# Side-chain changes in a minibinder against the cellobiose-specific PTS component IIA

Our target was the cellobiose-specific IIA component of a bacterial phosphotransferase system (PTS): MNSEKLQQIAFELILSSGDARTLVHEAFKKMREDQFNEADEKINAANDSIVQAHKAQTGLLQSYANGDKIEMEILMVHAQDHLMTTITLKEVAAELLLMYQKNFELVK

Our starting design was a helical minibinder of 79 residues: SEDEEAIKSELYRAVMALGKFLGMSPAEAEALFRKLVAKPVSKIRAFMAELRQVFKEKGKYSDEETKARVRKIIAKYLQ

Predicted structure:
Amino acid sequence: MNSEKLQQIAFELILSSGDARTLVHEAFKKMREDQFNEADEKINAANDSIVQAHKAQTGLLQSYANGDKIEMEILMVHAQDHLMTTITLKEVAAELLLMYQKNFELVK
Amino acid sequence: SEDEEAIKSELYRAVMALGKFLGMSPAEAEALFRKLVAKPVSKIRAFMAELRQVFKEKGKYSDEETKARVRKIIAKYLQ
């Protein structure tokens, strides 16, 4: 896989991860506003963007498994880190939504 | 607002990555970022959405065609 293809994959990972992170921050705002259905919709949309990023990542793993040499660049390392932290953030947001809902029921 | 700061942070990451993809120097990518980040948040969201659409269609175009499409999007949002 050549350097331009790796840069294209890194760019796609960053864009999709960034979209997902923006949606997660919007979900936190909706949670603070007690708009739990809208928060859930934002988390689901974030997951769709993460799924898109995963497809690009799978292509790298398949190339590696086929014995292709993959030239790693610092941009790709940052893109993978951004994706992994974004996945974690979305998972935490899903758990926090449950906590916000329970807290709302306790104090209403 | 935190939503606006998050979008601007993601814009920075996207512009630095697209700069690398298009062969821009870091200084050129930084200059592009400063122009785009000054736009209303709605324009920044639209710019990012158009870039994502390019990569949803990546199997249909050569690498050079993809670069040309990204450059056209940049020009559209710098007007």

The site lay along the target's helices. At one end stood Glu4, Lys5, Gln7 and Gln8. Next came a hydrophobic patch of Phe11, Ile14 and Leu15, bordered by Glu12 and Asp19, with Leu75, His78 and His82 nearby. Beyond Gly18, the surface turned polar again at Arg21, Thr22, His25, Glu26, Lys29 and Arg32.

Every structure here, and every gain or loss, was computed rather than measured. At each step, a variant was compared with the parent sequence, meaning the best design up to that point.

## Glutamate 10 to asparagine and lysine 67 to tyrosine

Changing the binder's glutamate 10 to asparagine and lysine 67 to tyrosine was predicted to be damaging. Glu10, in helix 1, had rested against the target's Gly18, formed a salt bridge with Arg21 and hydrogen-bonded to His82. Lys67, in helix 4, had paired with the target's Glu4. The variant could not be placed reliably on the target. Neutral replacements cannot form salt bridges, which offered a plausible reason, though either mutation could have been responsible. Neither was kept.

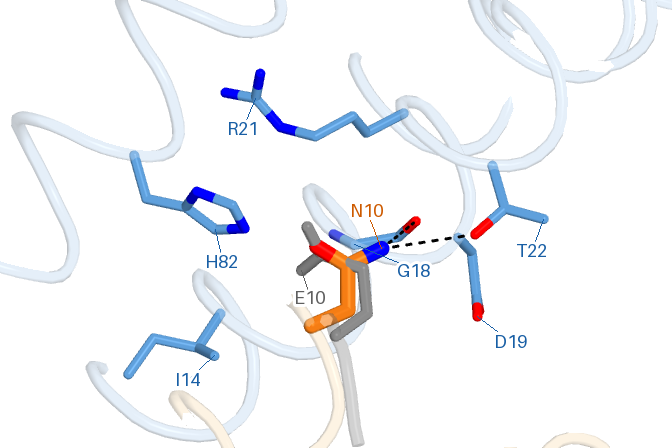
Glutamate 10 to asparagine is shown near target Gly18, Arg21 and His82, with the old side chain gray, the new one orange and target residues blue. In every panel, a dashed line is a polar contact in that particular model; the text goes by what most predictions agree on, which may be fewer bonds.

## Phenylalanine 21 to arginine

The mutation of phenylalanine 21 to arginine was predicted to be damaging. In the parent sequence, this helix 1 ring lay against the target's Gln8; with arginine, no dependable binding arrangement emerged. A flexible, charged side chain was probably a poor substitute for a flat, nonpolar ring at the edge of the hydrophobic patch. Phenylalanine stayed.

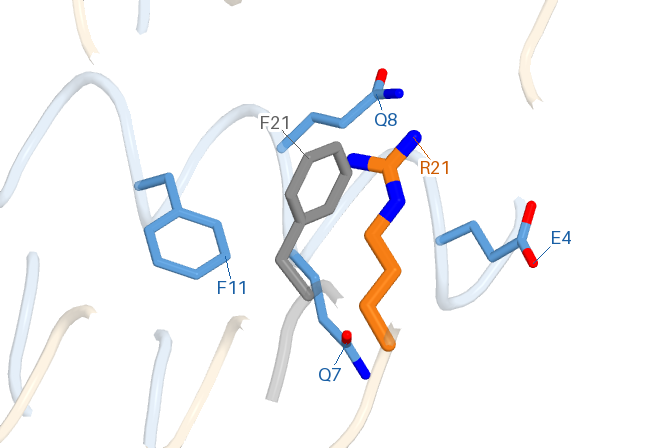
Phenylalanine 21 to arginine is shown with target Glu4, Gln7, Gln8 and Phe11.

## Phenylalanine 21 to alanine and phenylalanine 55 to methionine

This step combined phenylalanine 21 to alanine with phenylalanine 55 to methionine, and it was predicted to be damaging. The binder's Phe21 had touched the target's Gln8, while Phe55, in helix 3, had covered the target's Gln8, Phe11, Glu12 and Leu15. The new contacts were too uncertain to read. Removing both rings may have cost too much packing surface, but the step could not divide the blame. The pair was dropped.

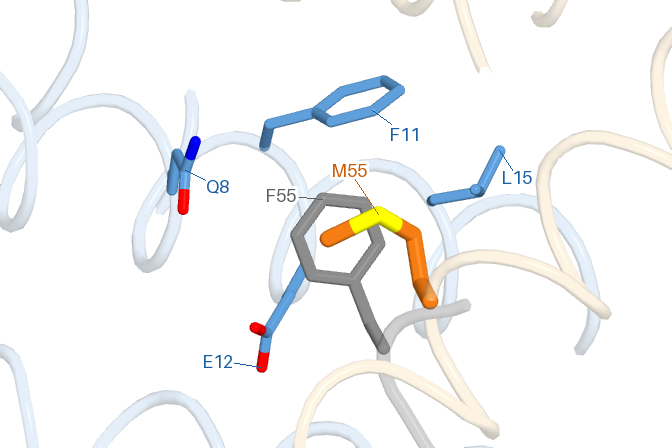
Phenylalanine 55 to methionine appears among target Gln8, Phe11, Glu12 and Leu15.

## Leucine 18 to phenylalanine and lysine 20 to glycine

Together, leucine 18 to phenylalanine and lysine 20 to glycine were predicted to be damaging. Both sat in helix 1, where Leu18 had met the target's Phe11 and Lys20 had only grazed the target's Gln7 and Glu73. The modelled complex became unreliable. A bulkier ring might have crowded Phe11, or glycine might have loosened the helix. The parent sequence stood.

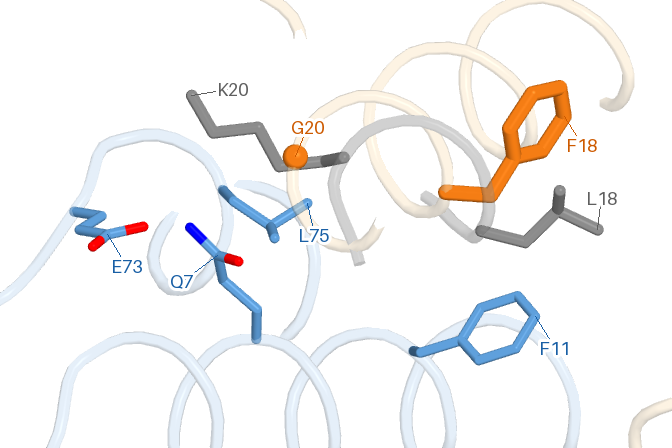
Leucine 18 to phenylalanine and lysine 20 to glycine are drawn with target Gln7, Phe11, Glu73 and Leu75.

## Lysine 20 to valine and lysine 58 to glutamate

Next came lysine 20 to valine and lysine 58 to glutamate, a combination predicted to be damaging. The binder's Lys20 had made little contact, but Lys58, in helix 3, had formed a salt bridge with the target's Glu12. Reversing that charge would be expected to turn attraction into repulsion. This remained an inference, since the variant's position was uncertain and valine, which suits helices poorly, could also have contributed. Both lysines were retained.

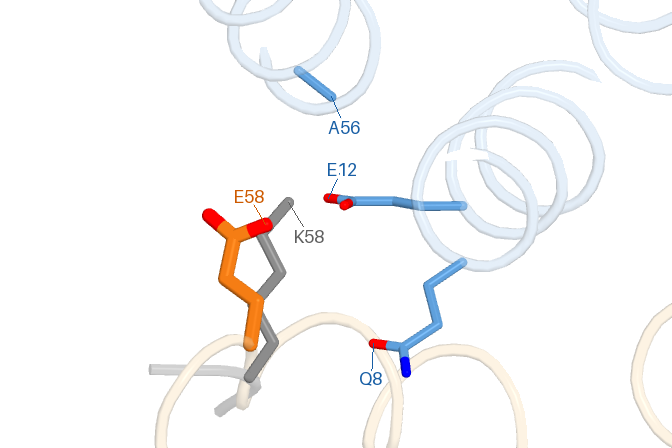
Lysine 58 to glutamate is shown with target Gln8, Glu12 and Ala56.

## Leucine 18 to asparagine

On its own, leucine 18 to asparagine was predicted to be damaging. Leucine had offered a nonpolar surface to the target's Phe11, and the variant gave no trustworthy picture of what replaced it. An amide beside that ring may have been shielded from water without finding a hydrogen-bond partner. The mutation was set aside.

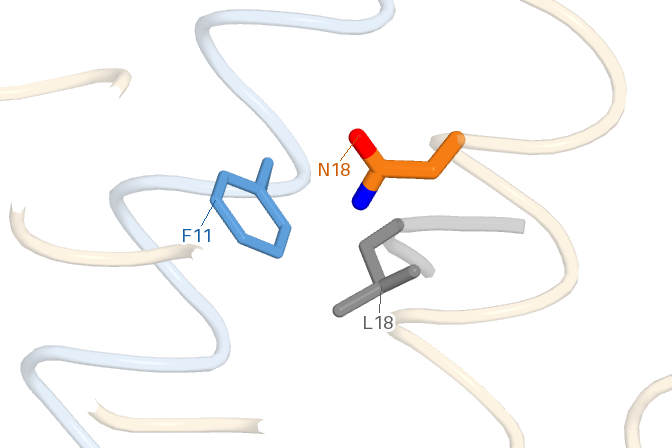
Leucine 18 to asparagine appears beside target Phe11.

## Aspartate 3 to arginine

Turning aspartate 3 to arginine was predicted to be damaging. Near the start of helix 1, Asp3 had only brushed the target's His25, Glu26 and Lys29, yet the variant could not be positioned with confidence. Such faint contacts did not explain the result, although repulsion between arginine and the target's Lys29 was conceivable. The starting design remained the parent sequence.

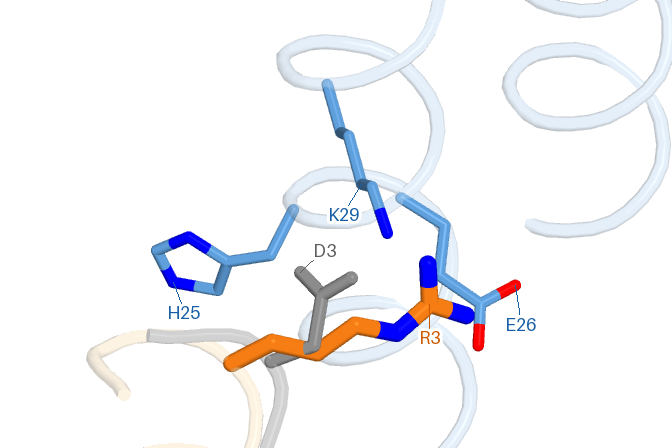
Aspartate 3 to arginine is overlaid on the earlier design's pose, near target His25, Glu26 and Lys29.

## Aspartate 63 to isoleucine

The mutation of aspartate 63 to isoleucine was predicted to be strongly advantageous. In helix 4, Asp63 had faced mixed surroundings, forming a salt bridge with the target's Lys5 while sitting close to the negative charge of its Glu4. Isoleucine gave up the salt bridge and nestled against both residues.

Glutamate and lysine carry their charges on hydrocarbon stems, so a nonpolar side chain can lie against either. Relief from repulsion, together with this packing, probably outweighed the lost charge pair. Ile63 entered the parent sequence.

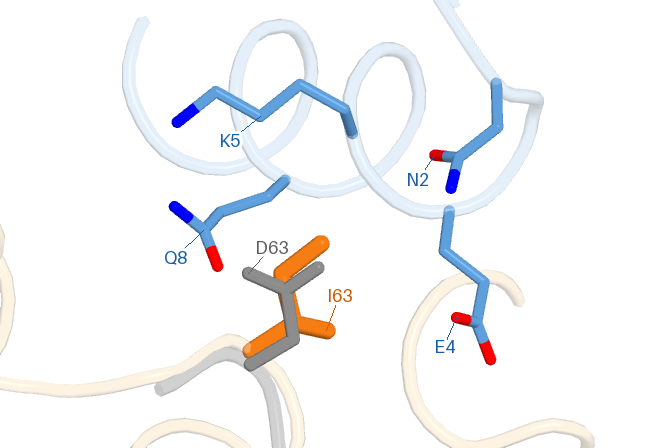
Aspartate 63 to isoleucine is shown with target Asn2, Glu4, Lys5 and Gln8.

## Alanine 14 to glutamate and phenylalanine 21 to leucine

Pairing alanine 14 to glutamate with phenylalanine 21 to leucine was predicted to be severely damaging. Ala14, in helix 1, had sat just within reach of the target's Phe11, Ile14 and Leu15. In the new parent sequence, Phe21 lay across the target's Gln7, Gln8 and Phe11. No reliable complex was obtained for the variant. Glutamate may have pushed a charge into the hydrophobic patch, and leucine may have covered less than the ring. Neither was carried forward.

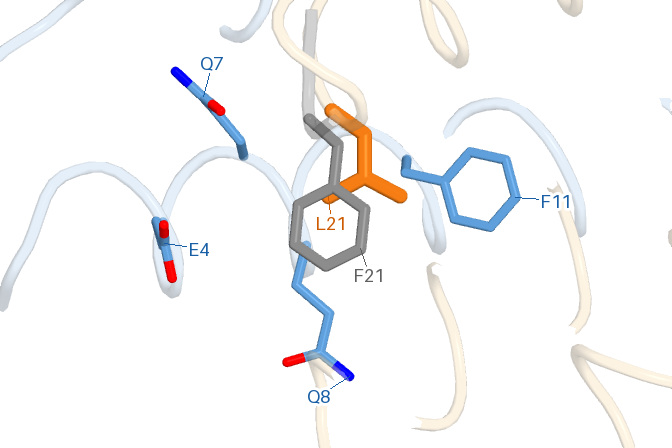
Phenylalanine 21 to leucine is drawn with target Glu4, Gln7, Gln8 and Phe11.

## Phenylalanine 21 to glutamine and arginine 52 to tyrosine

The step that changed phenylalanine 21 to glutamine and arginine 52 to tyrosine was predicted to be highly damaging. From helix 3, Arg52 had leaned on the target's Leu15 and formed a salt bridge with its Asp19, a good use of a long stem with a charged tip. The variant's contacts were unresolved, but it lacked both that charge and the ring at position 21, and either loss could have mattered. It was discarded.

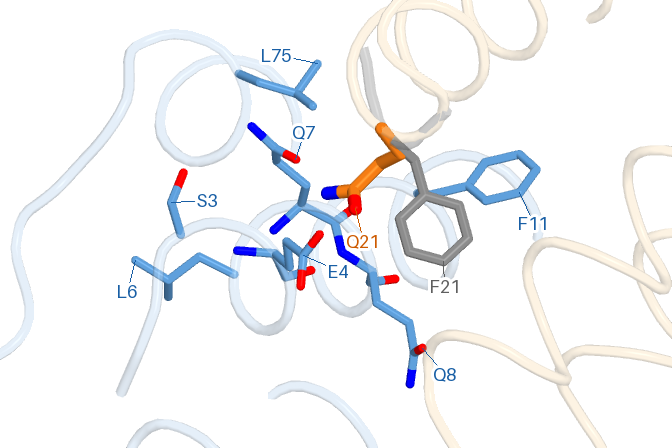
Phenylalanine 21 to glutamine is overlaid on the earlier design's pose, with target residues including Gln7, Gln8, Phe11 and Leu75.

## Phenylalanine 21 to serine and glutamate 64 to tyrosine

Phenylalanine 21 to serine, made with glutamate 64 to tyrosine, was predicted to be severely damaging. Glu64, in helix 4, had sat near the like charge of the target's Glu4, so removing it might have seemed helpful. However, the variant had no convincing placement. Small, polar serine probably could not replace the ring against the target's Gln7, Gln8 and Phe11, and tyrosine's own effect remained unknown. The parent sequence was unchanged.

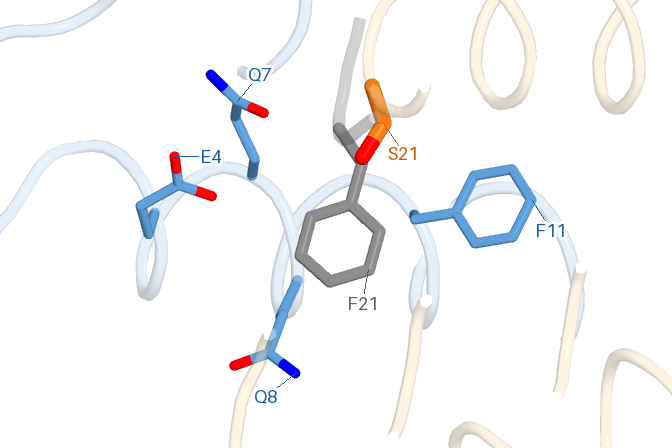
Phenylalanine 21 to serine appears with target Glu4, Gln7, Gln8 and Phe11.

## Glutamate 10 to histidine

Changing glutamate 10 to histidine was predicted to be damaging. Glu10 had touched the target's Gly18 and hydrogen-bonded to its His82. Histidine instead lay against the target's Leu15, Gly18 and Asp19, hydrogen-bonding to the backbone of Leu15 and Asp19 and to the Asp19 side chain. The binder's Ala17 also gained contact with the target's Ile14.

Added contacts therefore did not guarantee a better design. Since asparagine had also fared badly here, albeit in a pair, the position seemed to favor a carboxylate able to reach His82. Glu10 stayed.

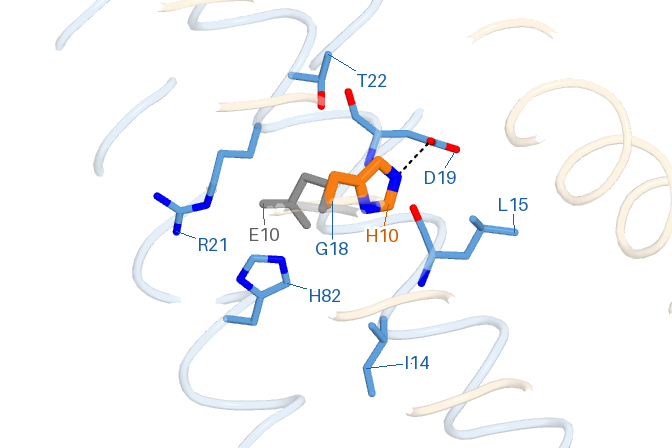
Glutamate 10 to histidine is shown among target Leu15, Gly18, Asp19, Arg21 and His82.

## Phenylalanine 21 to histidine and arginine 52 to lysine

Together, phenylalanine 21 to histidine and arginine 52 to lysine were predicted to be strongly damaging. His21 touched and hydrogen-bonded to the target's Gln8 but lost Gln7 and Phe11. Lys52 kept the salt bridge to the target's Asp19 and added a hydrogen bond to its Ser49, but lost Leu15. Elsewhere, the binder's Lys20 came away from the target's Leu75, and its Leu51 from the target's Phe11. The new polar contacts apparently could not repay the lost hydrophobic packing, and both mutations were dropped.

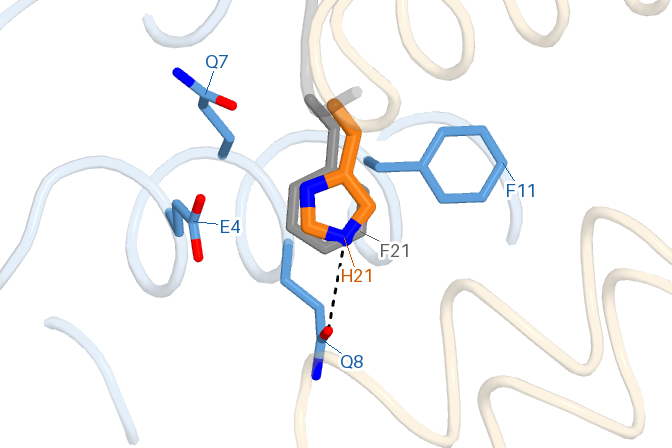
Phenylalanine 21 to histidine is drawn beside target Glu4, Gln7, Gln8 and Phe11.

## Alanine 6 to valine and phenylalanine 55 to methionine

Pairing alanine 6 to valine with phenylalanine 55 to methionine was predicted to be advantageous. In helix 1, Val6 kept alanine's contact with the target's His25 and extended to Thr22. Met55 covered the target's Gln8, Phe11, Glu12 and Leu15, just as the ring had. The binder's Met48 also reached the target's Leu15, and its Lys58 the target's Gln8.

Valine may have filled a gap, and flexible methionine may have let its neighbors settle, but neither was tested alone. The result also hinted that alanine at position 21 had been the problem in the earlier pairing with Met55. Val6 and Met55 joined the parent sequence.

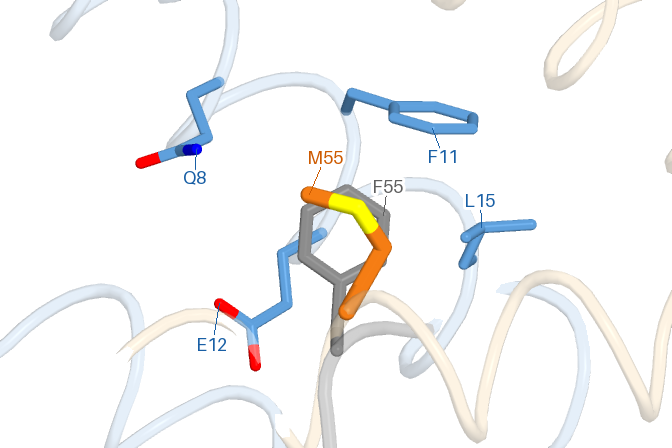
Phenylalanine 55 to methionine is shown against target Gln8, Phe11, Glu12 and Leu15.

## Arginine 13 to glutamate and leucine 18 to glycine

Next came arginine 13 to glutamate and leucine 18 to glycine, both in helix 1, and the pair was predicted to be advantageous. Arg13 had rested on the target's His82; glutamate kept that contact and also touched and hydrogen-bonded to His78. Gly18 hardly reached the target's Phe11, but the binder's Val70 now met that ring. The binder's Ala17 gained the target's Leu75, while its Met48 lost the target's Leu15.

A carboxylate plausibly suited the histidines better than arginine did. Glycine, unlike phenylalanine or asparagine, put neither bulk nor a polar side chain beside Phe11 and may have made room for other residues. Both mutations were carried forward, with their separate shares unknown.

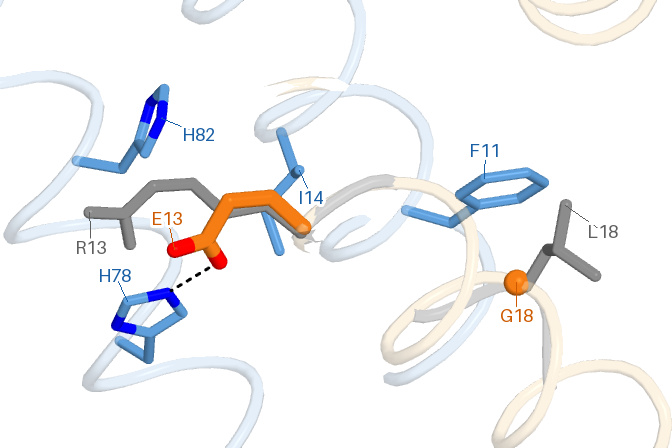
Arginine 13 to glutamate and leucine 18 to glycine appear with target Phe11, Ile14, His78 and His82.

## Glutamate 13 to threonine

The mutation of glutamate 13 to threonine was predicted to be damaging. Threonine touched the target's Ile14 but gave up His78 and His82, including the hydrogen bond, and renewed contact between the binder's Met48 and the target's Leu15 did not compensate. Threonine was probably too short to reach the histidines, whereas glutamate offered both length and a hydrogen-bond acceptor. Glu13 was retained.

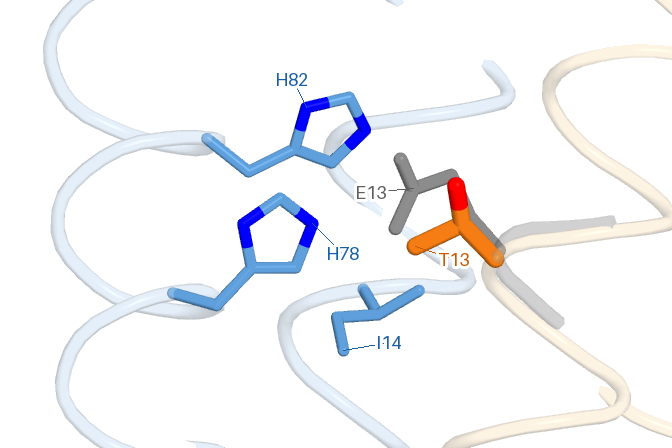
Glutamate 13 to threonine is shown with target Ile14, His78 and His82.

## The design with Val6, Glu13, Gly18, Met55 and Ile63

The best design overall had a confidently modelled interface and was predicted to be far better than the start: SEDEEVIKSELYEAVMAGGKFLGMSPAEAEALFRKLVAKPVSKIRAFMAELRQVMKEKGKYSIEETKARVRKIIAKYLQ

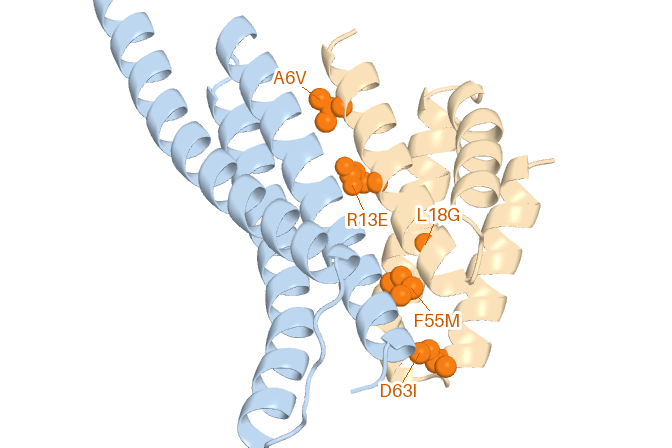
The whole final complex is shown with the target pale blue, the binder pale orange and the side chains that differ from the start as orange spheres.

## What this target wanted from a binder

The predictions favored nonpolar cover for the target's Phe11 and Leu15, supplied by the binder's Ala17, Phe21, Leu51, Met55 and Val70. Every variant lacking Phe21 fared worse, although only arginine was tested there alone. Toward the ends of the site, they favored isoleucine at position 63 against the target's Glu4 and Lys5, the clearest single gain, and, less certainly, valine at position 6 against its Thr22 and His25.

Around that core, the favored design directed glutamates 10 and 13 toward the target's Arg21, His78 and His82. Its Arg45, Arg52, Lys58 and Lys67 met the target's Glu26, Asp19, Glu12 and Glu4, respectively, while its Glu2 and Asp3 met the target's Arg32 and Lys29.

The predictions argued against reversing those charges or placing aspartate at position 63. With less certainty, since many mutations came in pairs, they also discouraged bulky or polar side chains at positions 14 and 18, and trading hydrophobic packing for extra hydrogen bonds.